Q: The target is precorrin-2 dehydrogenase from Pseudomonadota: MDHLPIFCQLRDRDCLIVGGGDVAERKARLLLEAGARLTVNALTFIPQFTVWANEGMLTLVEGPFDETLLDSCWLAIAGRSQPLTTIPSGDRSH

The starting binder is a nanobody, numbered sequentially along its chain: QVQLQESGGGLVQAGGSLRLSCAASAADSRVLTMGWYRQAPGKERAAAAAAGERGRTSAADSVKGRFTISRDNAKNTVYLQMNSLKPEDTAVYYCAANFARRPGTFYWGQGTQVTVSS

Modelled complex:
């Protein structure tokens, strides 16, 4: 078994997606529906991200990934065809 | 309105030290990463150091061990302590920050000149 299913309460939790393409967009939609406070980091973004940002639904951080962004999230997710990444605790730093 | 105000630049001899400060004024906005970029003459602007909300930091290899970044979240202020300065550290240093839920992705200060004479 190469995957571990998990159930997370994400309402009002800080979440980070790294990626700005179609895969990231689908993950972002799920996280927003769950009520997460979402930041998305990528070098470029497909248009839906700009729509969400302009509506105040999420935060965009354009640029290469910088590890300081991990201070701003409980959960960090790869927004490409990669497995989800979970930070061990929202109240503990790595 | 977002405003980043830098201070602390100047002229210093090689081997000397300077401390840069940058205060962010965006009353209702949470500040995510704050940091410093620098642009030497004839070069592209490059990241020097950054600080996250909970004390995580990053720094370019060229400044590790010499520059220390720190952050006071109550004042939305970041500091760059620059020790053992070299002539190649001569550049305009720009404060930069990301703000939660604001249009755009990066906000920049006006820059402060640091000049290190040999």
């Amino acid at each position: 078994m190469d995957h571990l299913p998990i159930f997370c309460q994400l309402r009002d939790r800080d979440c980070l997606i790294v990626g700005g393409g179609d895969v990231a967009e689908r993950k972002a939609r799920l996280l927003l529906e769950a009520g997460a406070r979402l930041t998305v980091n990528a070098l470029t973004f497909i248009p839906q991200f700009t729509v969400w940002a302009n509506e105040g639904m999420l935060t965009l951080v354009e640029g290469p990934f910088d590890e300081t962004l991990l201070d701003s999230c409980w959960l960090a997710i790869a927004g490409r065809s990669q497995p989800l990444t979970t930070i061990p605790s929202g109240d503990r730093s790595h | 309105q977002v405003q980043l105000q830098e201070s602390g630049g100047g002229l210093v001899q090689a081997g000397g030290s300077l401390r840069l400060s940058c205060a962010a004024s965006a009353a209702d906005s949470r500040v995510l990463t704050m940091g410093w970029y620098r642009q030497a003459p004839g070069k592209e602007r490059a990241a020097a150091a950054a600080a996250g909300e909970r004390g995580r930091t990053s720094a370019a290899d060229s400044v590790k061990g010499r520059f220390t970044i720190s952050r006071d979240n109550a004042k939305n202020t970041v500091y760059l302590q620059m020790n053992s300065l070299k002539p190649e550290d001569t550049a305009v240093y720009y404060c930069a920050a990301n703000f939660a839920r604001r249009p755009g992705t990066f906000y920049w200060g006006q820059g402060t000149q640091v000049t290190v004479s040999s």

A: All structures and binding changes discussed here are computational predictions, not observations.

Q: Does the binder's Arg101→Glu mutant bind less or more avidly than the starting design?

A: Less avidly, by prediction. Arg101, in the CDR3 loop, makes a backbone hydrogen bond to target Thr59. The mutant cannot be placed reliably on the target, so its contacts are unknown, though reversing the charge may unsettle the loop. The starting sequence remains the working design.

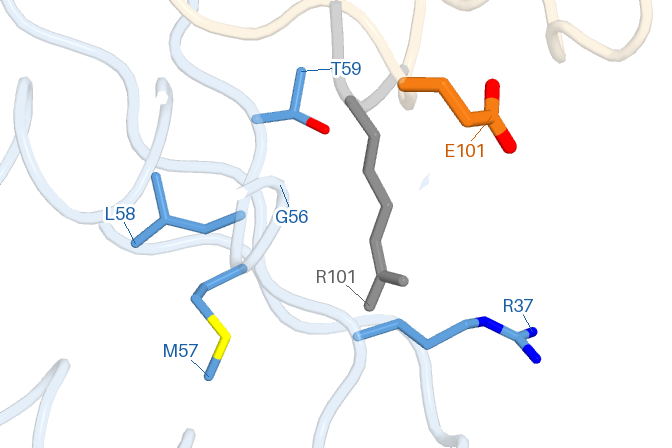
Arg101→Glu is overlaid on the earlier pose near target Arg37 and Thr59, with the old side chain gray, the new one orange and target residues blue. Throughout, dashed lines are the polar contacts of just the one model drawn; the text counts only contacts that most of the models share.

Q: For Ala50→Asn + Gly104→Asn, in which direction does binding move, if at all?

A: Upward: predicted binding improves. Ala50 in CDR2 only grazes target Asp66 and Thr68, whereas the longer asparagine can donate a hydrogen bond to that aspartate. In CDR3, Gly104 brushes target Leu60, and Asn104 finds no lasting partner in this pose. The new bond is a plausible cause, but the substitutions arrive together, so neither can take the credit. Both enter the working design.

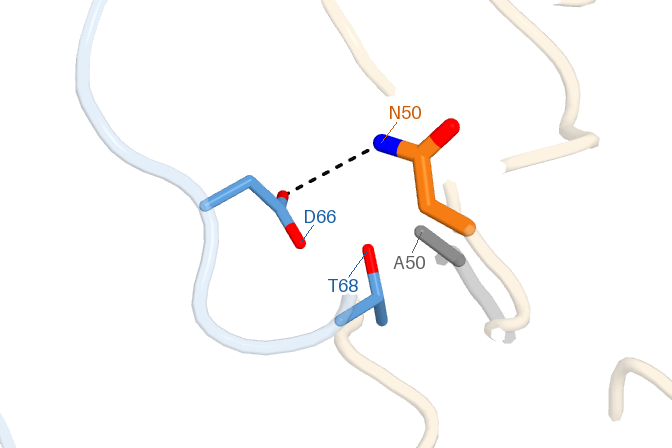
Ala50→Asn is shown with target Asp66 and Thr68.

Q: With Arg102→Leu, does the binder become less sticky toward the target?

A: No, it is predicted to be about equally sticky. Neither side chain at this CDR3 position keeps a hold on the target in the current pose, which may be why trading a charge for a hydrocarbon matters little. Arg102 stays.

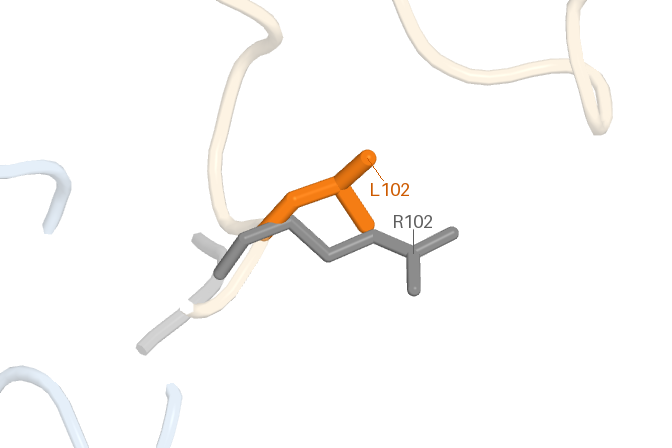
Arg102→Leu is shown with no target residue near enough to draw.

Q: How would you rate Ser58→His as a modification to binding?

A: Harmful, according to the prediction. Ser58 in CDR2 hydrogen-bonds to target Asp66 and rests against target Glu67. Histidine keeps the packing but loses the bond, perhaps because its ring cannot fit where the small hydroxyl does. Elsewhere, binder Arg30 gains a bond to the backbone of target Ser72, while binder Arg54 loses one to that of target Leu70. Serine is kept.

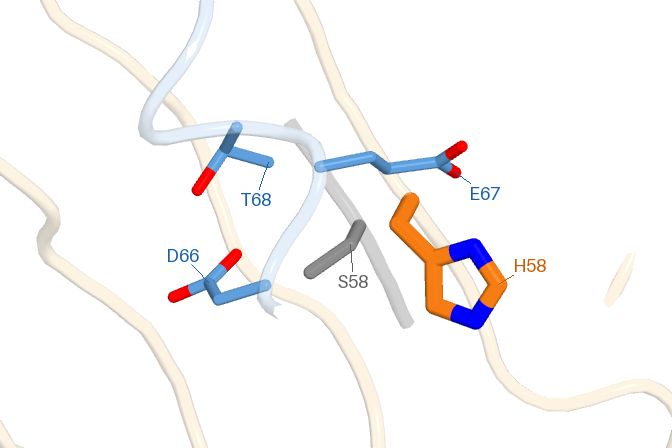
Ser58→His appears beside target Asp66, Glu67 and Thr68.

Q: Is the effect of Thr105→Leu on affinity positive, negative or null?

A: Negative, as computed. Thr105 in CDR3 lies against target Leu60, Val61 and Glu62, and leucine maintains none of these contacts. Although that patch is partly hydrophobic, it seems to suit the compact shape of threonine better than a longer, greasier chain. The working design is unchanged.

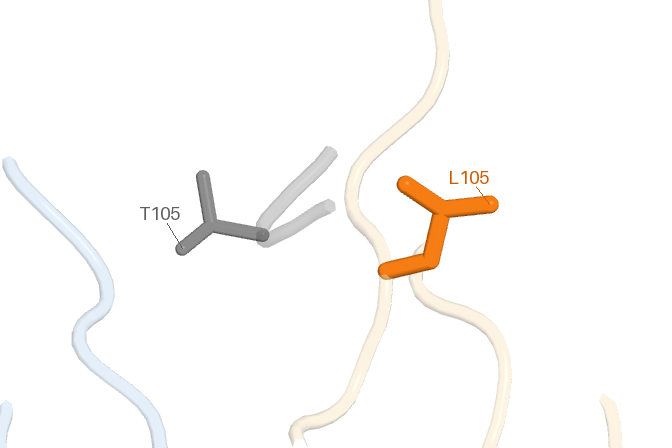
Thr105→Leu is shown with the old binder overlaid on the new pose and no target residue in drawing range.

Q: How does Asn98→Leu change affinity for the target?

A: It is expected to raise it. Asn98 in CDR3 sits against target Val61, while leucine only skims target Thr59 and Leu69, but the pose shifts. Binder Arg101 moves its backbone hydrogen bond from target Thr59 to Arg37, binder Arg102 forms a salt bridge with target Asp12, and binder Pro103 meets target Gly56. Binder Arg30 also escapes the like charge of target Arg37, although binder Arg54 loses its bond to target Leu70.

The gain probably comes from this resettling more than from leucine's own contacts. Leu98 is carried forward.

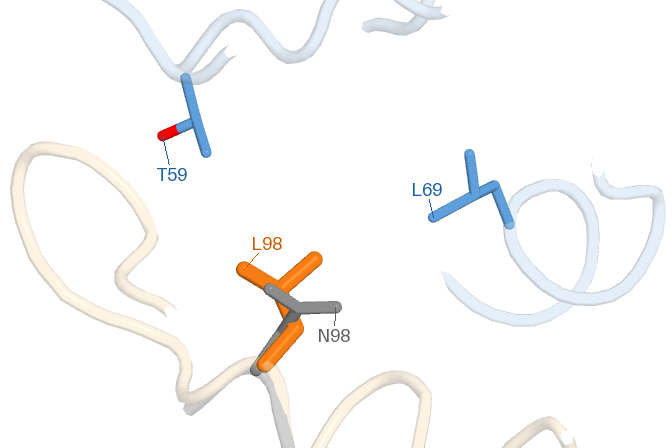
Asn98→Leu is shown near target Thr59 and Leu69, with the old binder overlaid on the new pose.

Q: Does the Arg101→Gln mutant bind less or more avidly than the working design?

A: Far less avidly, the prediction says. The backbone hydrogen bond to target Arg37 disappears, and glutamine gains nothing stable in return. Its neighbours Arg102 and Pro103 let go of target Asp12 and Gly56, and binder Arg30 again approaches target Arg37. Glutamine has the same backbone, so the arginine side chain presumably helps position the loop. Arg101 stays.

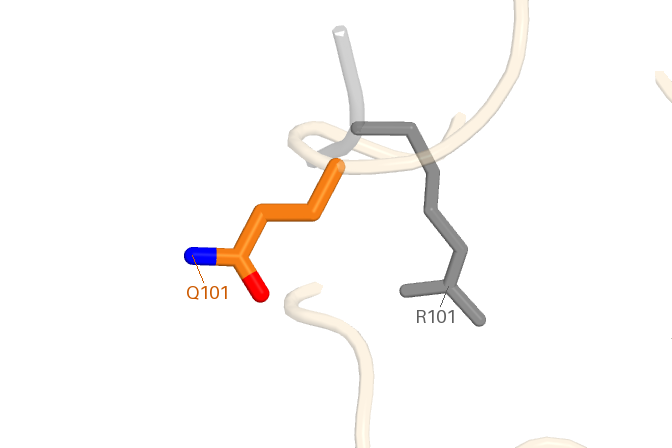
Arg101→Gln is shown without target residues, none being close enough.

Q: Which way, if either, does binding go with Asn50→Leu + Arg54→Glu?

A: Sharply downward, as modelled. Leucine has no polar group to keep the hydrogen bond from position 50 to target Asp66. Glu54, also in CDR2, retains arginine's backbone bond and packing with target Asp71, but brings a negative charge near that acid. CDR3 also loses contacts with target Arg37 and Leu58. Either substitution or both could be responsible, and neither is kept.

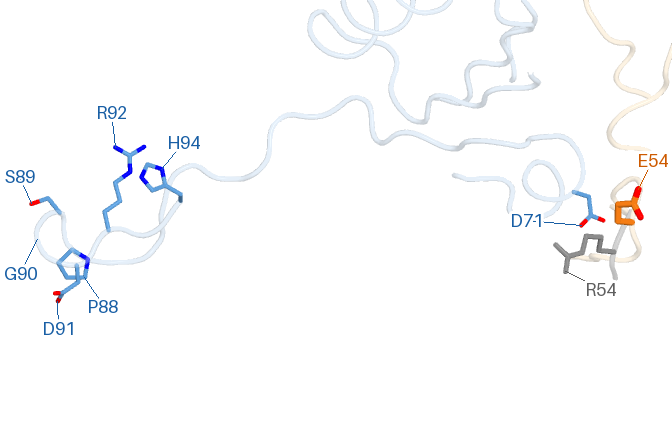
Arg54→Glu is shown with target Asp71, Ser89, Gly90 and Asp91.

Q: Does Ser58→Lys + Arg101→Lys make the binder less sticky?

A: No, its computed stickiness is about the same. Lys58 gives up serine's hydrogen bond to target Asp66, but lies along target Phe65 and Asp66, bonds to the Phe65 backbone and forms a salt bridge with target Glu67. Lys101 keeps the positive charge, yet the bond to target Arg37 fades to a glancing contact. A gain may offset a loss, or both substitutions may be harmless. The working design takes neither.

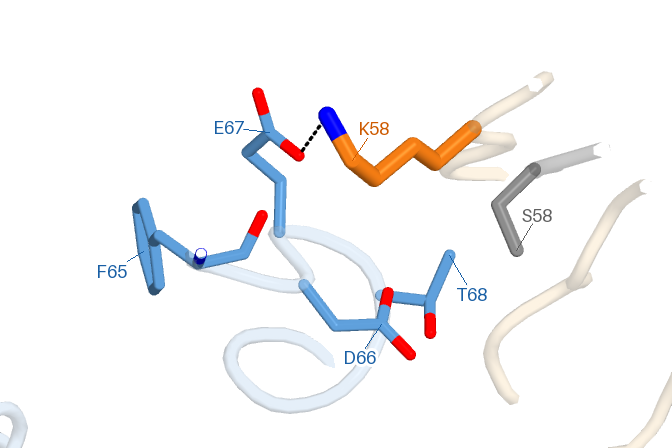
Ser58→Lys appears with target Phe65, Asp66 and Glu67.

Q: How does Arg56→Tyr rate as a change to binding?

A: Very harmful, by prediction. Arg56 in CDR2 stretches across target Glu67, Thr68, Leu70 and Asp71, making both a backbone hydrogen bond and a salt bridge with the aspartate. Tyrosine preserves the backbone bond and most of the packing, but loses the salt bridge and the Glu67 contact. CDR3 bonds to target Arg37 and Asp14 also go. A neutral ring appears to be a poor match for this acidic helix, and Arg56 remains.

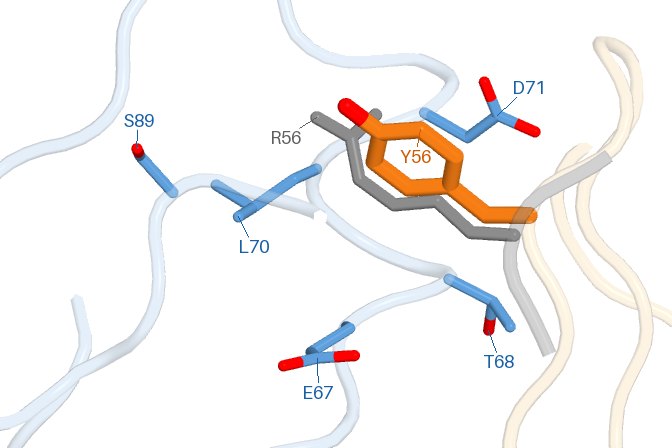
Arg56→Tyr is shown against target Glu67, Thr68, Leu70 and Asp71.

Q: Is Leu98→Ile positive, negative or null for affinity?

A: Essentially null, as computed. Isoleucine exchanges leucine's light contacts with target Thr59 and Leu69 for packing against target Val61, and the pose moves. Binder Arg101 now leans on target Gly56 and Leu58 instead of bonding to target Arg37, while binder Arg102 loses its salt bridge. The two hydrophobic residues seem to support different but comparable arrangements. Leu98 stays.

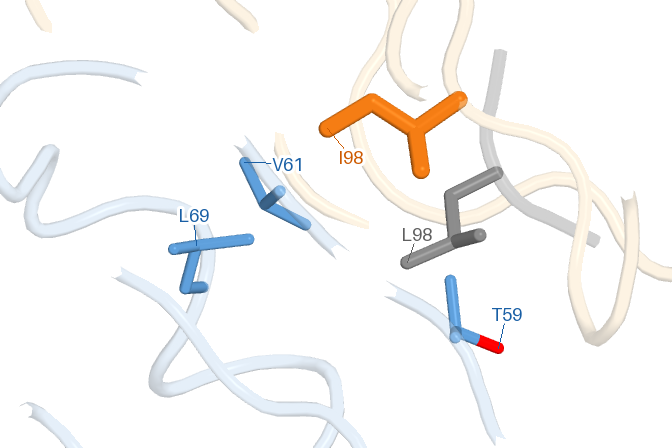
Leu98→Ile is shown among target Thr59, Val61 and Leu69.

Q: What does Arg56→Met do to affinity?

A: It is predicted to lower it. Flexible methionine still lies against target Glu67, Thr68 and Asp71 and keeps the backbone bond, but it loses target Leu70 and cannot form the salt bridge. Binder Arg101 also loses its bond to target Arg37. Taken with the larger drop for tyrosine, this suggests that both arginine's slender shape and its charge matter. The working design keeps Arg56.

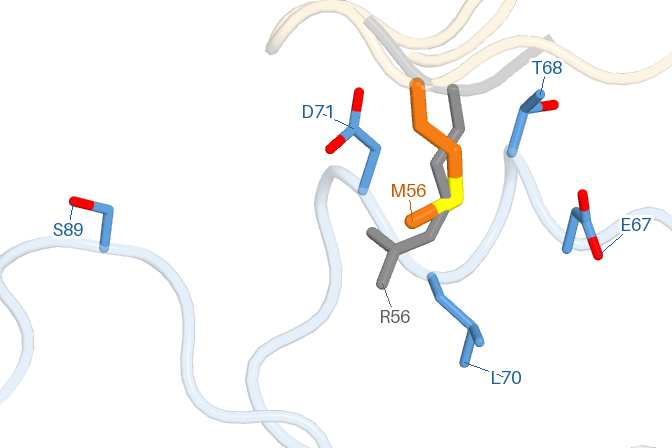
Arg56→Met appears beside target Glu67, Thr68, Leu70 and Asp71.

Q: Does the Asn50→Gln mutant bind less or more avidly?

A: Less avidly, as modelled. Glutamine still hydrogen-bonds to target Asp66, but binder Ser58 no longer does. Binder Arg56 and Arg101 lose contacts with target Glu67 and Arg37, respectively, although binder Arg54 regains its bond to target Leu70. The extra methylene may preserve the amide's own bond at the expense of the surrounding fit. Asn50 is retained.

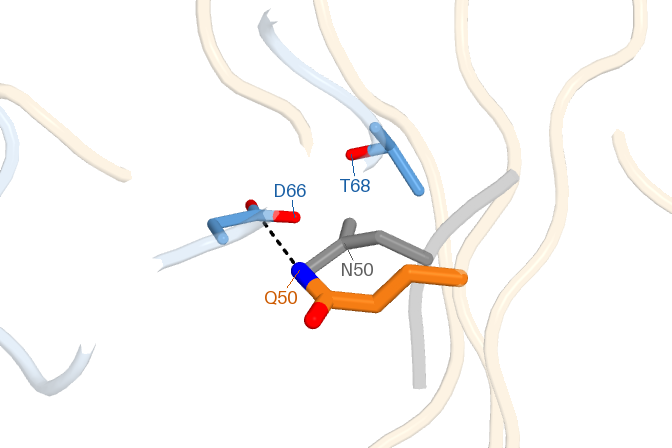
Asn50→Gln is shown with target Asp66 and Thr68.

Q: For Ala100→Asn, what is the direction of any change in binding?

A: Upward: computed binding improves. Ala100 in CDR3 has no consistent contact, while asparagine reaches target Arg37 with a hydrogen bond. An amide oxygen is a good acceptor for arginine, so the gain probably comes from giving an idle position a partner at no apparent cost elsewhere. Asn100 joins the working design.

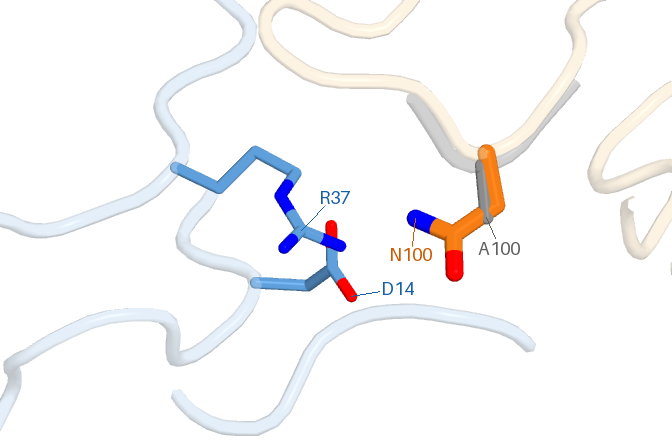
Ala100→Asn is shown near target Asp14 and Arg37.

Q: With Gly52→Ile, is the binder less sticky?

A: Yes, it is predicted to be far less sticky. Gly52 in CDR2 makes only faint contact with target Thr68 and Asp71. No trustworthy pose emerges for the mutant, so the explanation is tentative: a bulky branched side chain may not fit between loop and helix, or the loop may need glycine's flexibility. Gly52 stays.

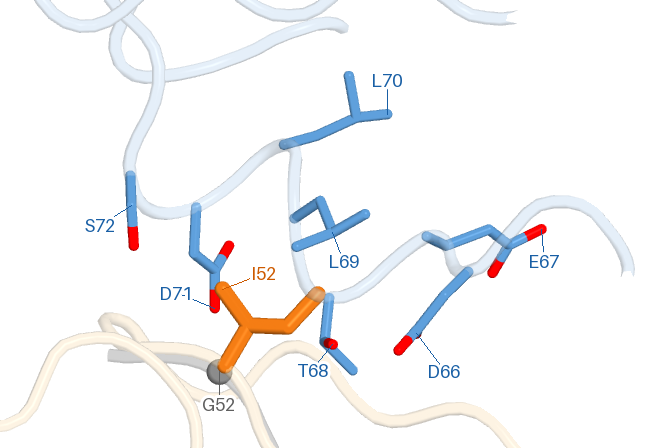
Gly52→Ile is overlaid on the earlier pose beside target residues Asp66 through Ser72.

Q: How would you rate Gly55→Leu for binding?

A: Neutral, going by the prediction. This CDR2 position hydrogen-bonds to target Asp71 through its backbone, and leucine does the same, which may explain the tolerance. Binder Asn100 gains a bond to target Asp14, while binder Arg56 loses its packing against target Asp71. With no clear advantage, the substitution is not carried forward.

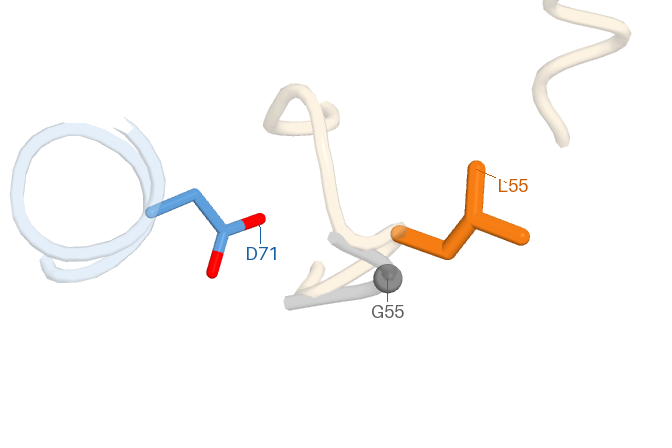
Gly55→Leu appears next to target Asp71.

Q: Is the effect of Thr33→Pro + Glu53→Leu on affinity positive, negative or null?

A: Strongly negative, as computed. Thr33 in CDR1 hydrogen-bonds to target Thr68 and rests on target Leu69, whereas proline merely brushes the helix. In CDR2, Leu53 keeps the backbone bond to target Asp71 but loses glutamate's bond to target Ser72. Binder Asn104 also loses a bond to target Thr39. Both substitutions remove a polar partner for the helix, and proline may distort the backbone too, but their shares cannot be separated. Neither is kept.

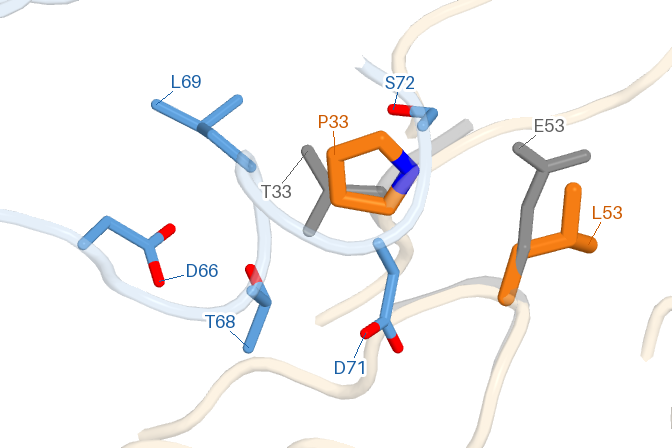
Thr33→Pro + Glu53→Leu is shown with target Thr68, Leu69, Asp71 and Ser72.

Q: Which design is best overall?

A: The one carrying Ala50→Asn + Asn98→Leu + Ala100→Asn + Gly104→Asn. It is predicted to bind far better than the start, and its interface is modelled with confidence.

Its sequence is: QVQLQESGGGLVQAGGSLRLSCAASAADSRVLTMGWYRQAPGKERAAAANAGERGRTSAADSVKGRFTISRDNAKNTVYLQMNSLKPEDTAVYYCAALFNRRPNTFYWGQGTQVTVSS

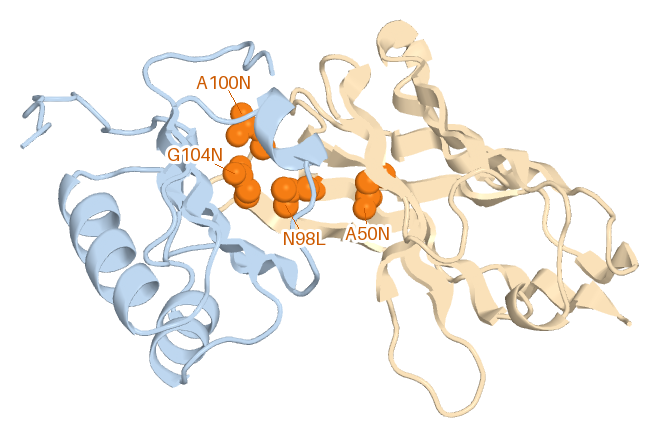
The whole final complex is shown with the target pale blue, the binder pale orange and the side chains that differ from the start as orange spheres.

Q: What does this target want from a binder?

A: The predictions favor polar and positively charged partners for the target's acidic stretch from Asp66 to Ser72. Binder Asn50 and Ser58 offer short hydrogen-bonding side chains to target Asp66, while binder Thr33 and Glu53 bond to target Thr68 and Ser72. The CDR2 backbone from Glu53 to Arg56 grips target Asp71, with Arg56 adding a long chain and a salt bridge.

In CDR3, they favor leucine or isoleucine at 98, asparagine at 100 to meet target Arg37, and arginine at 101, with lysine a possible alternative seen only in a paired mutant. In the final pose, binder Arg102 pairs with target Asp12, binder Asn104 bonds to target Asp14, Thr39 and Thr59, and binder Pro103 and Phe106 cover target Leu58 and Val61.

They disfavor an uncharged residue at binder position 56, glutamate or glutamine at 101, bulk at 52, a longer amide at 50, histidine at 58 and leucine at 105. The paired substitutions that strip hydrogen bonds from the acidic stretch also fare badly, so the safer course is to preserve that network and seek new contacts from idle positions nearby.